# A nanobody at the surface of a YgiT-type zinc finger protein

The starting design was a 123-residue nanobody (VHH), modelled with its CDR2 and CDR3 loops against a bacterial YgiT-type zinc finger domain-containing protein.

Target sequence: MINGDPCEYCDGKLQYRRIRAQFHFKGGTIYIDHVPAWVCAKCGERYFDAPVYKKLEDIAQHSDRIKKTITFPLADYERAAL

Starting nanobody: QVQLQESGGGLVQPGGSLRLSCAASGDIDSTTTMGWYRQAPGHQRELVAVKDSYGDEGYTESVKGRFTISRDNARKMVYLQMNSLKPEDTAVYYCNAEIVRESKNYYRVRDYWGQGTQVTVSS

This is the structural model for those sequences.
Amino acid sequence: MINGDPCEYCDGKLQYRRIRAQFHFKGGTIYIDHVPAWVCAKCGERYFDAPVYKKLEDIAQHSDRIKKTITFPLADYERAAL
Amino acid sequence: QVQLQESGGGLVQPGGSLRLSCAASGDIDSTTTMGWYRQAPGHQRELVAVKDSYGDEGYTESVKGRFTISRDNARKMVYLQMNSLKPEDTAVYYCNAEIVRESKNYYRVRDYWGQGTQVTVSS
Repeated sequence: MINGDPCEYCDGKLQYRRIRAQFHFKGGTIYIDHVPAWVCAKCGERYFDAPVYKKLEDIAQHSDRIKKTITFPLADYERAAL
Repeated sequence: QVQLQESGGGLVQPGGSLRLSCAASGDIDSTTTMGWYRQAPGHQRELVAVKDSYGDEGYTESVKGRFTISRDNARKMVYLQMNSLKPEDTAVYYCNAEIVRESKNYYRVRDYWGQGTQVTVSS
């Protein structure tokens, strides 16, 4: 994917961004910051390269360890994560 | 395509209860992550409750023990039972569905939202 690629949902165009991804797993919610993604400028649909998304899944699957040993600043943001 | 329609909001006294409903239509199944969010004036929309793709529930701390999310997959309904309501629960409540589509080389993630239903808790 590159900047200017067409959105598959609407007539918008994709733009590369480092985003904060919200991920739900096992009743918890975590926020993973600086995730490389392409975001449709019009509708906001997010596109992740497959290796990037698989890494997000792996982080989420081990989120109970991360929450106990590493605190991401955004986990304090919403208190919604728990 | 997914469409979400909330109902059940209203005015209630502190300590009261409400049950919100969300009717979902379109490309949704039992593995679709569904949730409830709320937004009060001057605040960002915040997560309230979620039913994840594995069927596990999550709640923001301020509503734990008072709110319950539930799901009826056969009717494509999601509910939020709100008990022991407090003035700080006053907000517009939104139903959410998160759709993930896998392609060979990438994943697409899209959020769908209902129009919201007002919940007001005042004496």

All structures and effects described here came from computation, not from experiment. Numbering runs sequentially along each chain and follows no antibody scheme. Target residues are always labelled as such, and all others are the nanobody's.

CDR3 lay along a target strand and the start of a helix, with N105, Y107 and V109 making backbone hydrogen bonds to target A50, F48 and R46, respectively. Y106 rested against target M1, E8 and Y47, while R110 met target Y9, C43 and E45. Salt bridges joined R108 to target E8 and E45, and D111 to target R46.

In CDR2, V50, D52, Y54 and D56 gathered around the target's strand and turn from H24 to G27. T33 in CDR1 also touched target H24, and the framework residues Y37 and L47 reached target Q22 and T29.

Each mutant was built on, and compared with, the best design so far, called the reference.

## The CDR3 strand and the CDR2 loop

Think of Y59→F/R110→K as a predicted downgrade to binding. Position 59 made no lasting contact with either ring. Lysine at 110 kept the positive charge and the contact with target E45, but lost target Y9 and C43. Arginine's broad, flat guanidinium group may have covered that patch better, although the paired edits left the cause uncertain. Neither was kept.

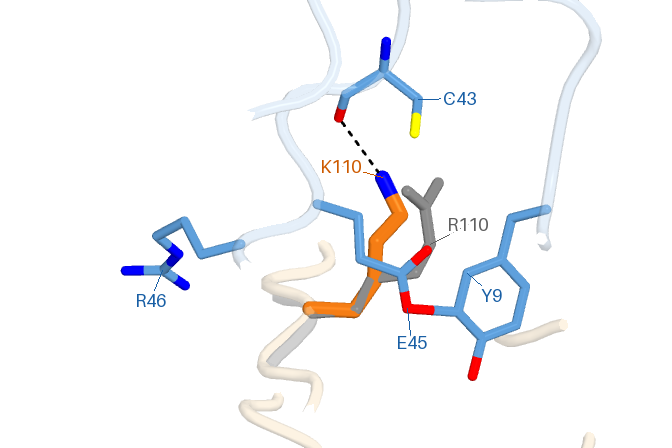
R110→K beside target Y9, C43, E45 and R46, with the old side chain in gray, the new one in orange and the target's residues in blue. Throughout, dashed lines are the polar contacts of just the one model drawn; the text follows the consensus of the predictions, so the two can differ.

What N105→G did, basically, was leave predicted binding as it was. Position 105 bonded to target A50 through its backbone, which glycine could do too, so the asparagine side chain seemed to add little. The reference stayed the same.

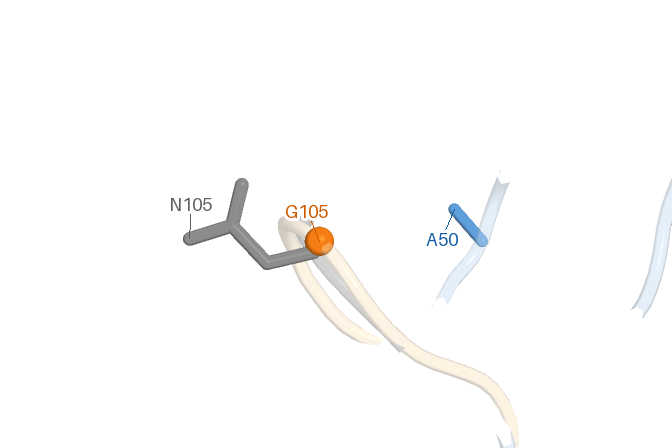
N105→G next to target A50.

Set against the reference, D56→V came out about equivalent in predicted binding. Aspartate had leaned on target K26, and valine did likewise. A negative charge near that lysine apparently offered no clear advantage over a small hydrophobic group. The edit was not adopted.

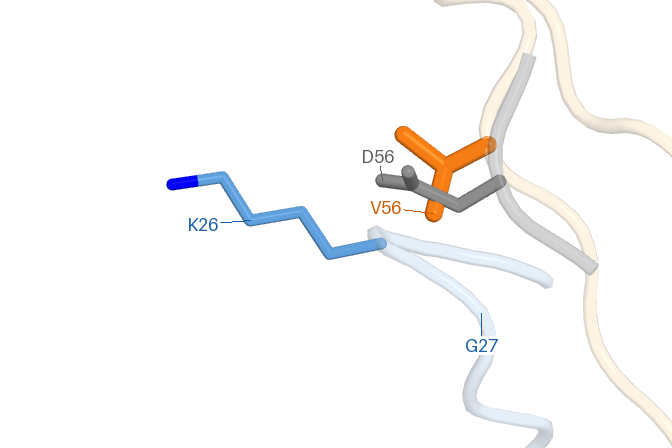
D56→V with target K26 and G27.

Y59→T/Y106→S greatly weakened predicted binding and was dropped. T59 only grazed target G27. Serine at 106 gave up the ring's packing against target M1, E8 and Y47, along with the hydrogen bond to that glutamate, and merely brushed its surroundings. Removing so large a side chain was the likelier cause, though this mutant did not isolate it.

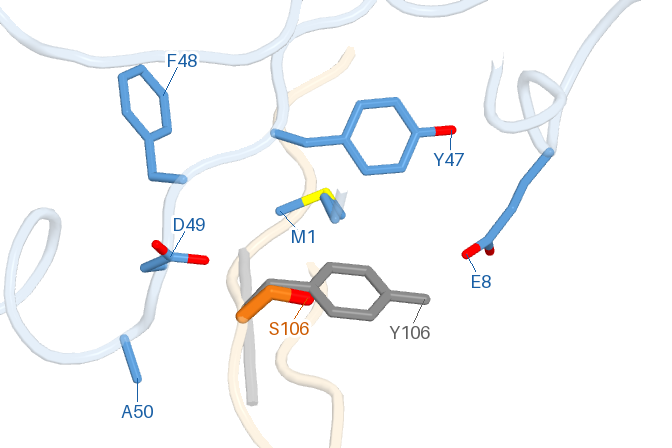
Y106→S among target M1, E8, Y47, F48, D49 and A50.

G58→S/Y106→E amounted to a large downgrade in predicted binding and was also dropped. The mutant could not be placed reliably on the target, so its contacts could not be read. Glutamate would have removed the aromatic ring and brought a negative charge near target E8, a plausible mismatch. An effect of serine at 58, where glycine had skimmed target G27, could not be excluded.

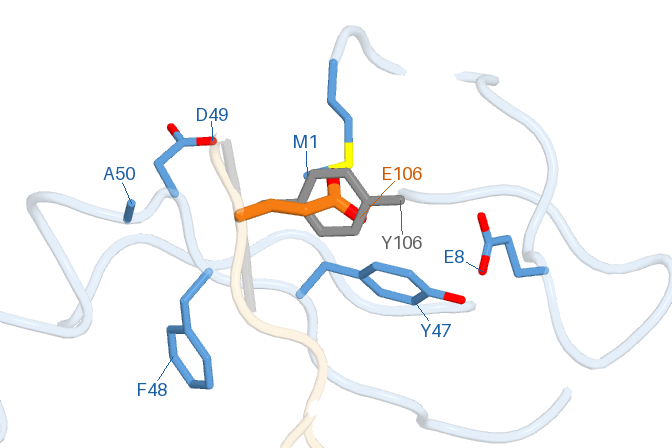
Y106→E with target M1, E8, Y47, F48, D49 and A50.

## The target's turn and helix

What D52→N/V100→T did was boost predicted binding. D52 had hydrogen-bonded to the backbone of target K26 and G27. Asparagine bonded instead to the backbone of target F25 and G28, and settled against target H24. An amide can both donate and accept hydrogen bonds, which may have suited the turn better than a carboxylate. At 100, threonine retained only a trace of valine's contact with target Y53.

The neighbours shifted too. Y54 gained target K26 and D56 moved from that lysine to target G27, while V50 lost its packing against target H24 and Y107 its packing against target K54. Neither edit could be credited alone, and both entered the new reference.

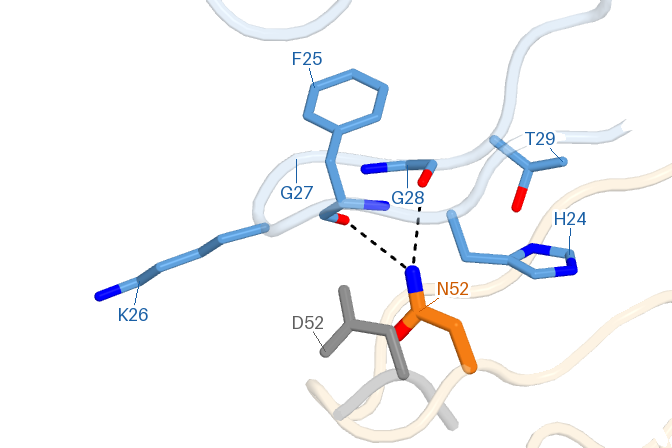
D52→N at target H24, F25, K26, G27, G28 and T29.

Compared with this reference, V50→E/Y107→F was predicted to bind far worse. Phenylalanine preserved the backbone bond to target F48 and the packing against target A50 and Y53. Glutamate even added hydrogen bonds to target Q22 and T29 and a contact with target F72, so the contacts did not explain the result. One possibility was that stripping water from a charged group cost more than the new bonds repaid. Both edits were discarded.

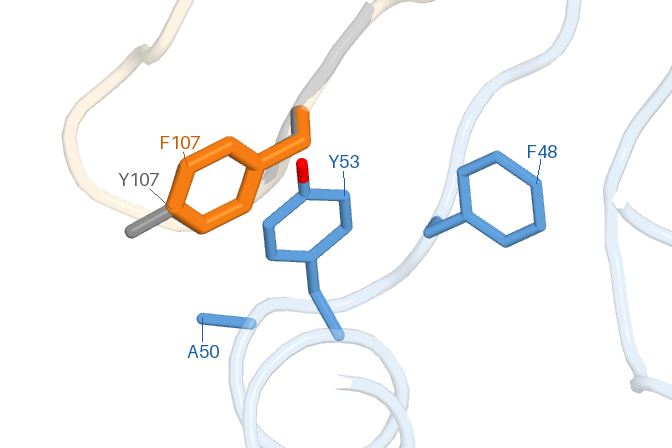
Y107→F against target F48, A50 and Y53.

D56→V, now made alongside N52 and T100, strengthened predicted binding. Valine gave up aspartate's hydrogen bond and packing at target G27 but stayed against target G28, and Y54 gained a contact with target H24. The same edit had been neutral in the starting design, so its value depended on the background, perhaps because the rearranged loop offered a better seat for a nonpolar side chain. V56 joined the reference.

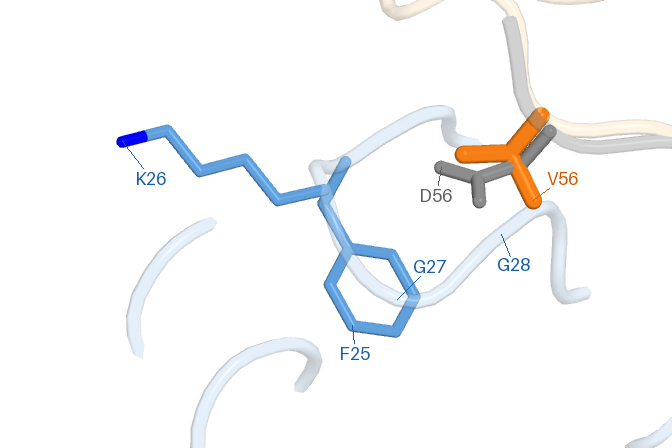
D56→V near target F25, K26, G27 and G28.

Think of Y107→P as a severe downgrade to modelled binding. The backbone bond to target F48 and the contact with target Y53 survived, but the packing against target A50 and the hydrogen bond to target K54 disappeared. Next door, Y106 lost its hold on target E8. Proline is short and restricts the backbone, so it probably both removed contact surface and disturbed its neighbour. Y107 was retained.

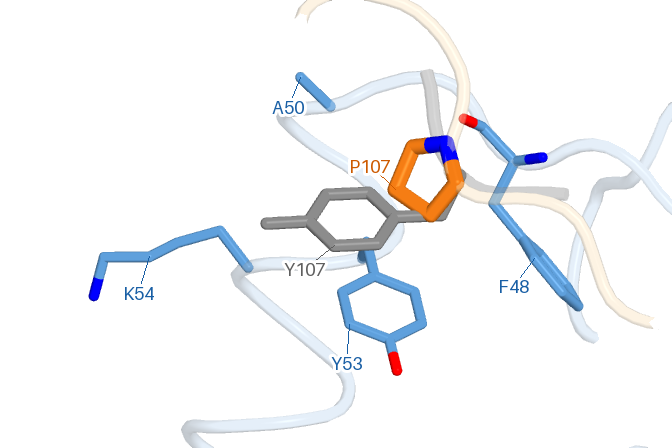
Y107→P with target F48, A50, Y53 and K54.

## The edges of CDR2 and CDR3

What G58→T/N105→G did, in essence, was leave computed binding where it stood. G58 had only a glancing contact with target F72, whereas threonine packed against that ring and hydrogen-bonded to the backbone of target T29. Meanwhile Y54 lost target H24, possibly offsetting the gain. G105 kept the backbone bond to target A50. Neither edit was carried forward.

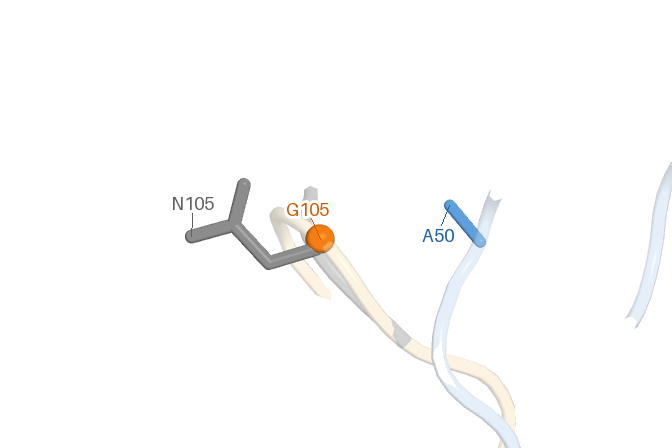
The N105→G edit of this pair, beside target A50.

Against the same reference, G55→D/G58→T was roughly equivalent in predicted binding and was set aside. Position 55 had no persistent contact as glycine or aspartate, so the added charge apparently had little to act on. T58 lay against target T29 and bonded to its backbone, while Y54 again parted from target H24.

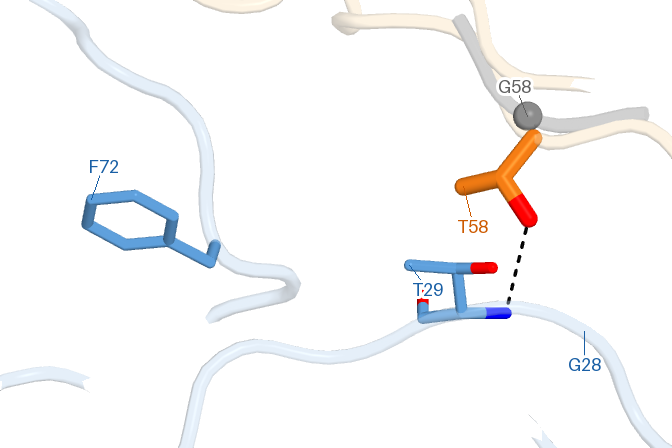
G58→T with target G28, T29 and F72.

K104→F left predicted binding essentially unchanged. Lysine had scarcely reached target A50, and phenylalanine found no stable partner. A hydrophobic ring generally needs a surface to bury itself against, and this position seemed to offer none. K104 stayed.

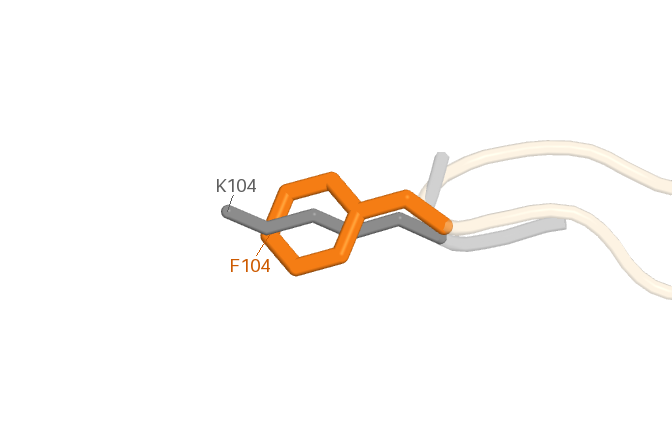
K104→F, with no target residue close enough to be drawn.

G58→T on its own could be thought of as a neutral edit for predicted binding. Threonine again gained packing and a backbone hydrogen bond at target T29, but L47 lost target F72 and Y54 lost target H24. The edit looked like a trade of contacts, which shows why a new hydrogen bond has to be weighed against changes around it. It was not kept.

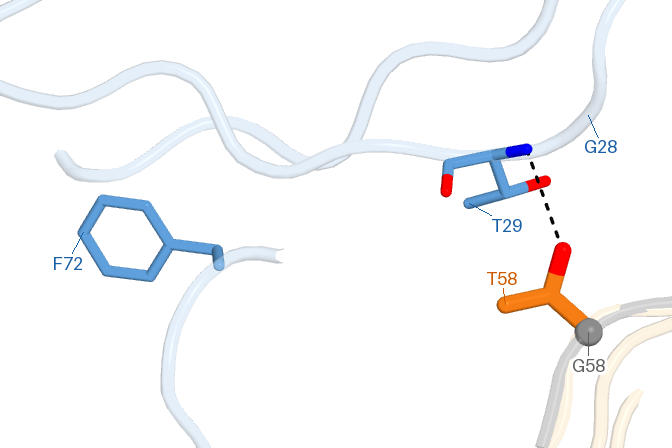
G58→T as a single edit, near target G28, T29 and F72.

## Aromatic and charged side chains across both loops

What Y106→W/D111→E did was sharply reduce predicted binding. E111 preserved the salt bridge to target R46 and added packing against it. Tryptophan still lay on target M1 and Y47, but lost both the packing and the hydrogen bond at target E8. This suggested that an aromatic ring alone was not enough and that tyrosine's hydroxyl mattered, although the longer acid at 111 may have contributed. The pair was rejected.

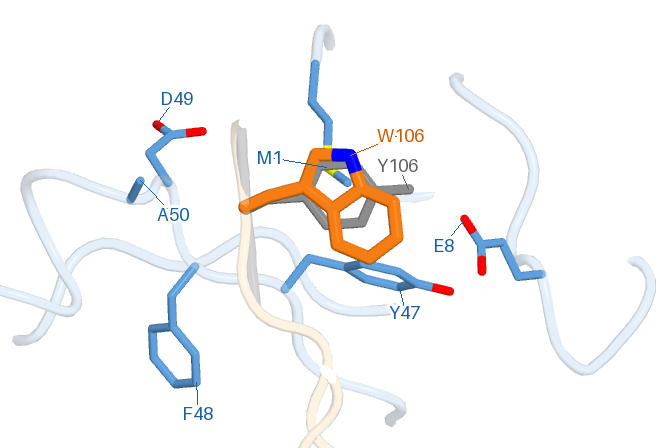
Y106→W among target M1, E8, Y47, F48, D49 and A50.

Relative to the current reference, N105→G was about equivalent in computed binding. The backbone bond to target A50 persisted, as it had in the starting background, supporting the idea that this position worked through its main chain. The reference kept its asparagine.

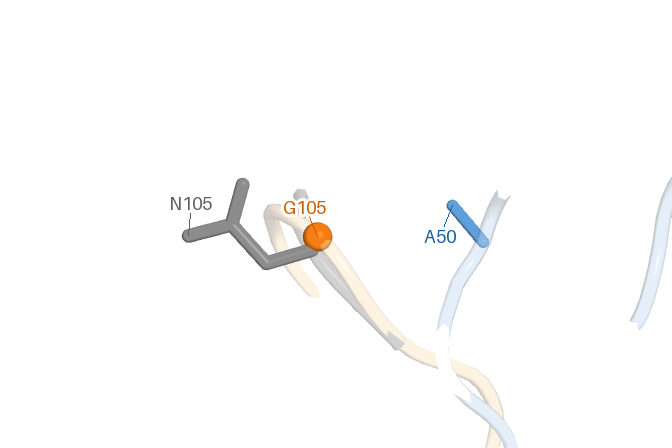
N105→G alongside target A50.

Y54→W/E98→Y weakened predicted binding. Tryptophan held on to target F25 and K26 but lost target H24. E98 had hydrogen-bonded to that histidine, whereas tyrosine packed against it and bonded to the backbone of target Q22. N52 also lost its contact with target H24 and its bond to target G28, and V50 came away from target T29. The bulkier side chains may have crowded a closely fitted site, but their effects could not be separated. Neither was retained.

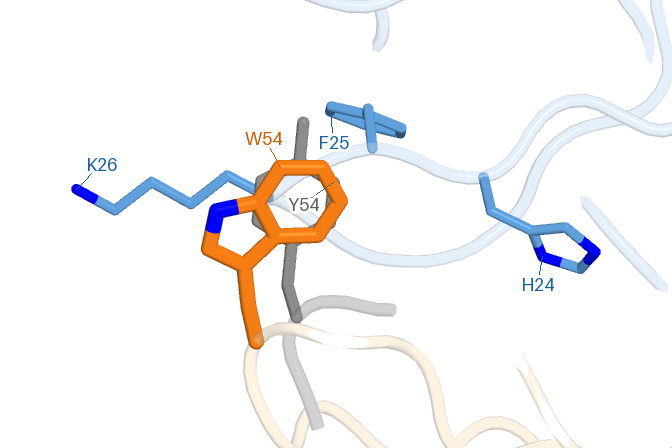
Y54→W with target H24, F25 and K26.

Think of R110→Y as a downgrade to predicted binding. Tyrosine stayed against target E45 but lost target Y9, as lysine had earlier. Because lysine had kept the positive charge, arginine's reach and shape offered a better explanation for both results than charge alone. R110 remained.

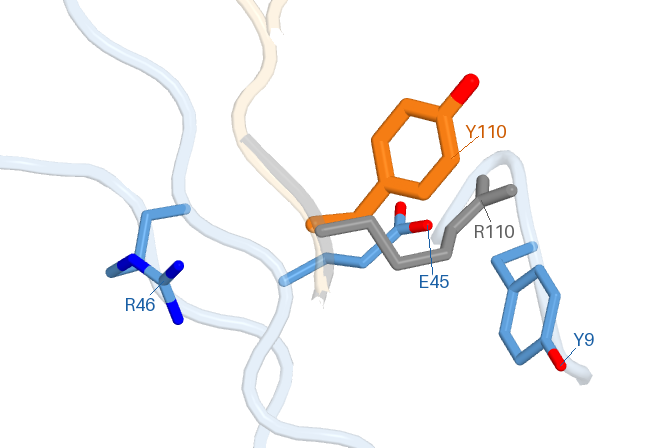
R110→Y beside target Y9, E45 and R46.

What S53→K/G58→T did, basically, was leave predicted binding as it was. Serine had lightly brushed target H24, and lysine made no sustained contact. T58 formed its usual bond to the backbone of target T29, again without an evident net benefit. Neither edit was taken up.

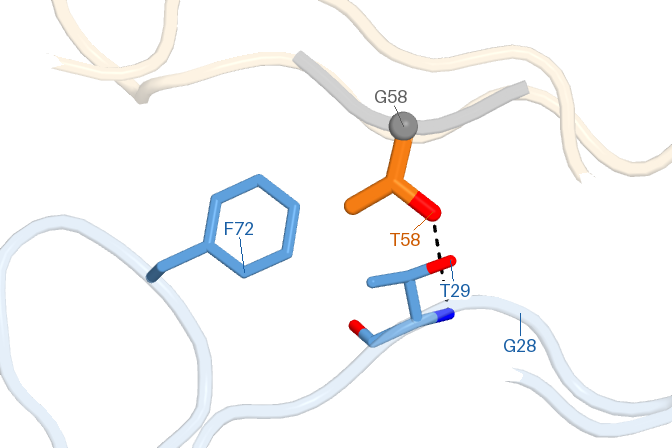
The G58→T edit of this pair, with target G28, T29 and F72.

## The whole interface

The best design overall carried D52→N/D56→V/V100→T. It was predicted to bind far better than the starting nanobody, and its interface was modelled with confidence.

Final nanobody: QVQLQESGGGLVQPGGSLRLSCAASGDIDSTTTMGWYRQAPGHQRELVAVKNSYGVEGYTESVKGRFTISRDNARKMVYLQMNSLKPEDTAVYYCNAEITRESKNYYRVRDYWGQGTQVTVSS

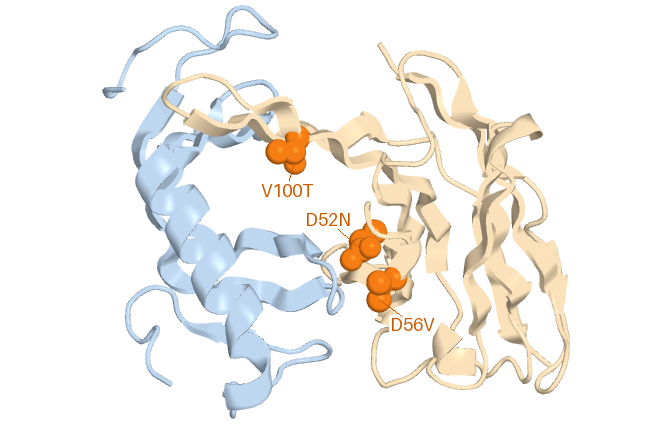
The final complex, with the target in pale blue, the nanobody in pale orange and the side chains changed by D52→N/D56→V/V100→T as orange spheres.

The predictions favored a CDR3 whose backbone paired with the target through positions 105, 107 and 109. On that scaffold they favored tyrosine at 106, reaching target E8, and a ring at 107 against the target helix. Arginine was preferred at 110, spanning target Y9 and E45. R108 and D111 supplied salt bridges to complementary target charges, though neither was tested alone.

At the target's turn, the predictions favored compact, uncharged side chains: asparagine at 52, introduced together with T100, and valine at 56 once those were present. T33, N52, Y54 and E98 surrounded target H24, and the framework added support through Y37 at target Q22, L47 at target Y31 and F72, and T60 at target T71.

The edits tried at 53, 55, 58, 104 and 105 made little predicted difference. The models argued directly against proline at 107 and tyrosine at 110. With the caution due to paired edits, they also argued against replacing Y106, putting lysine at 110, placing an acid at 50, or enlarging the side chains around target H24.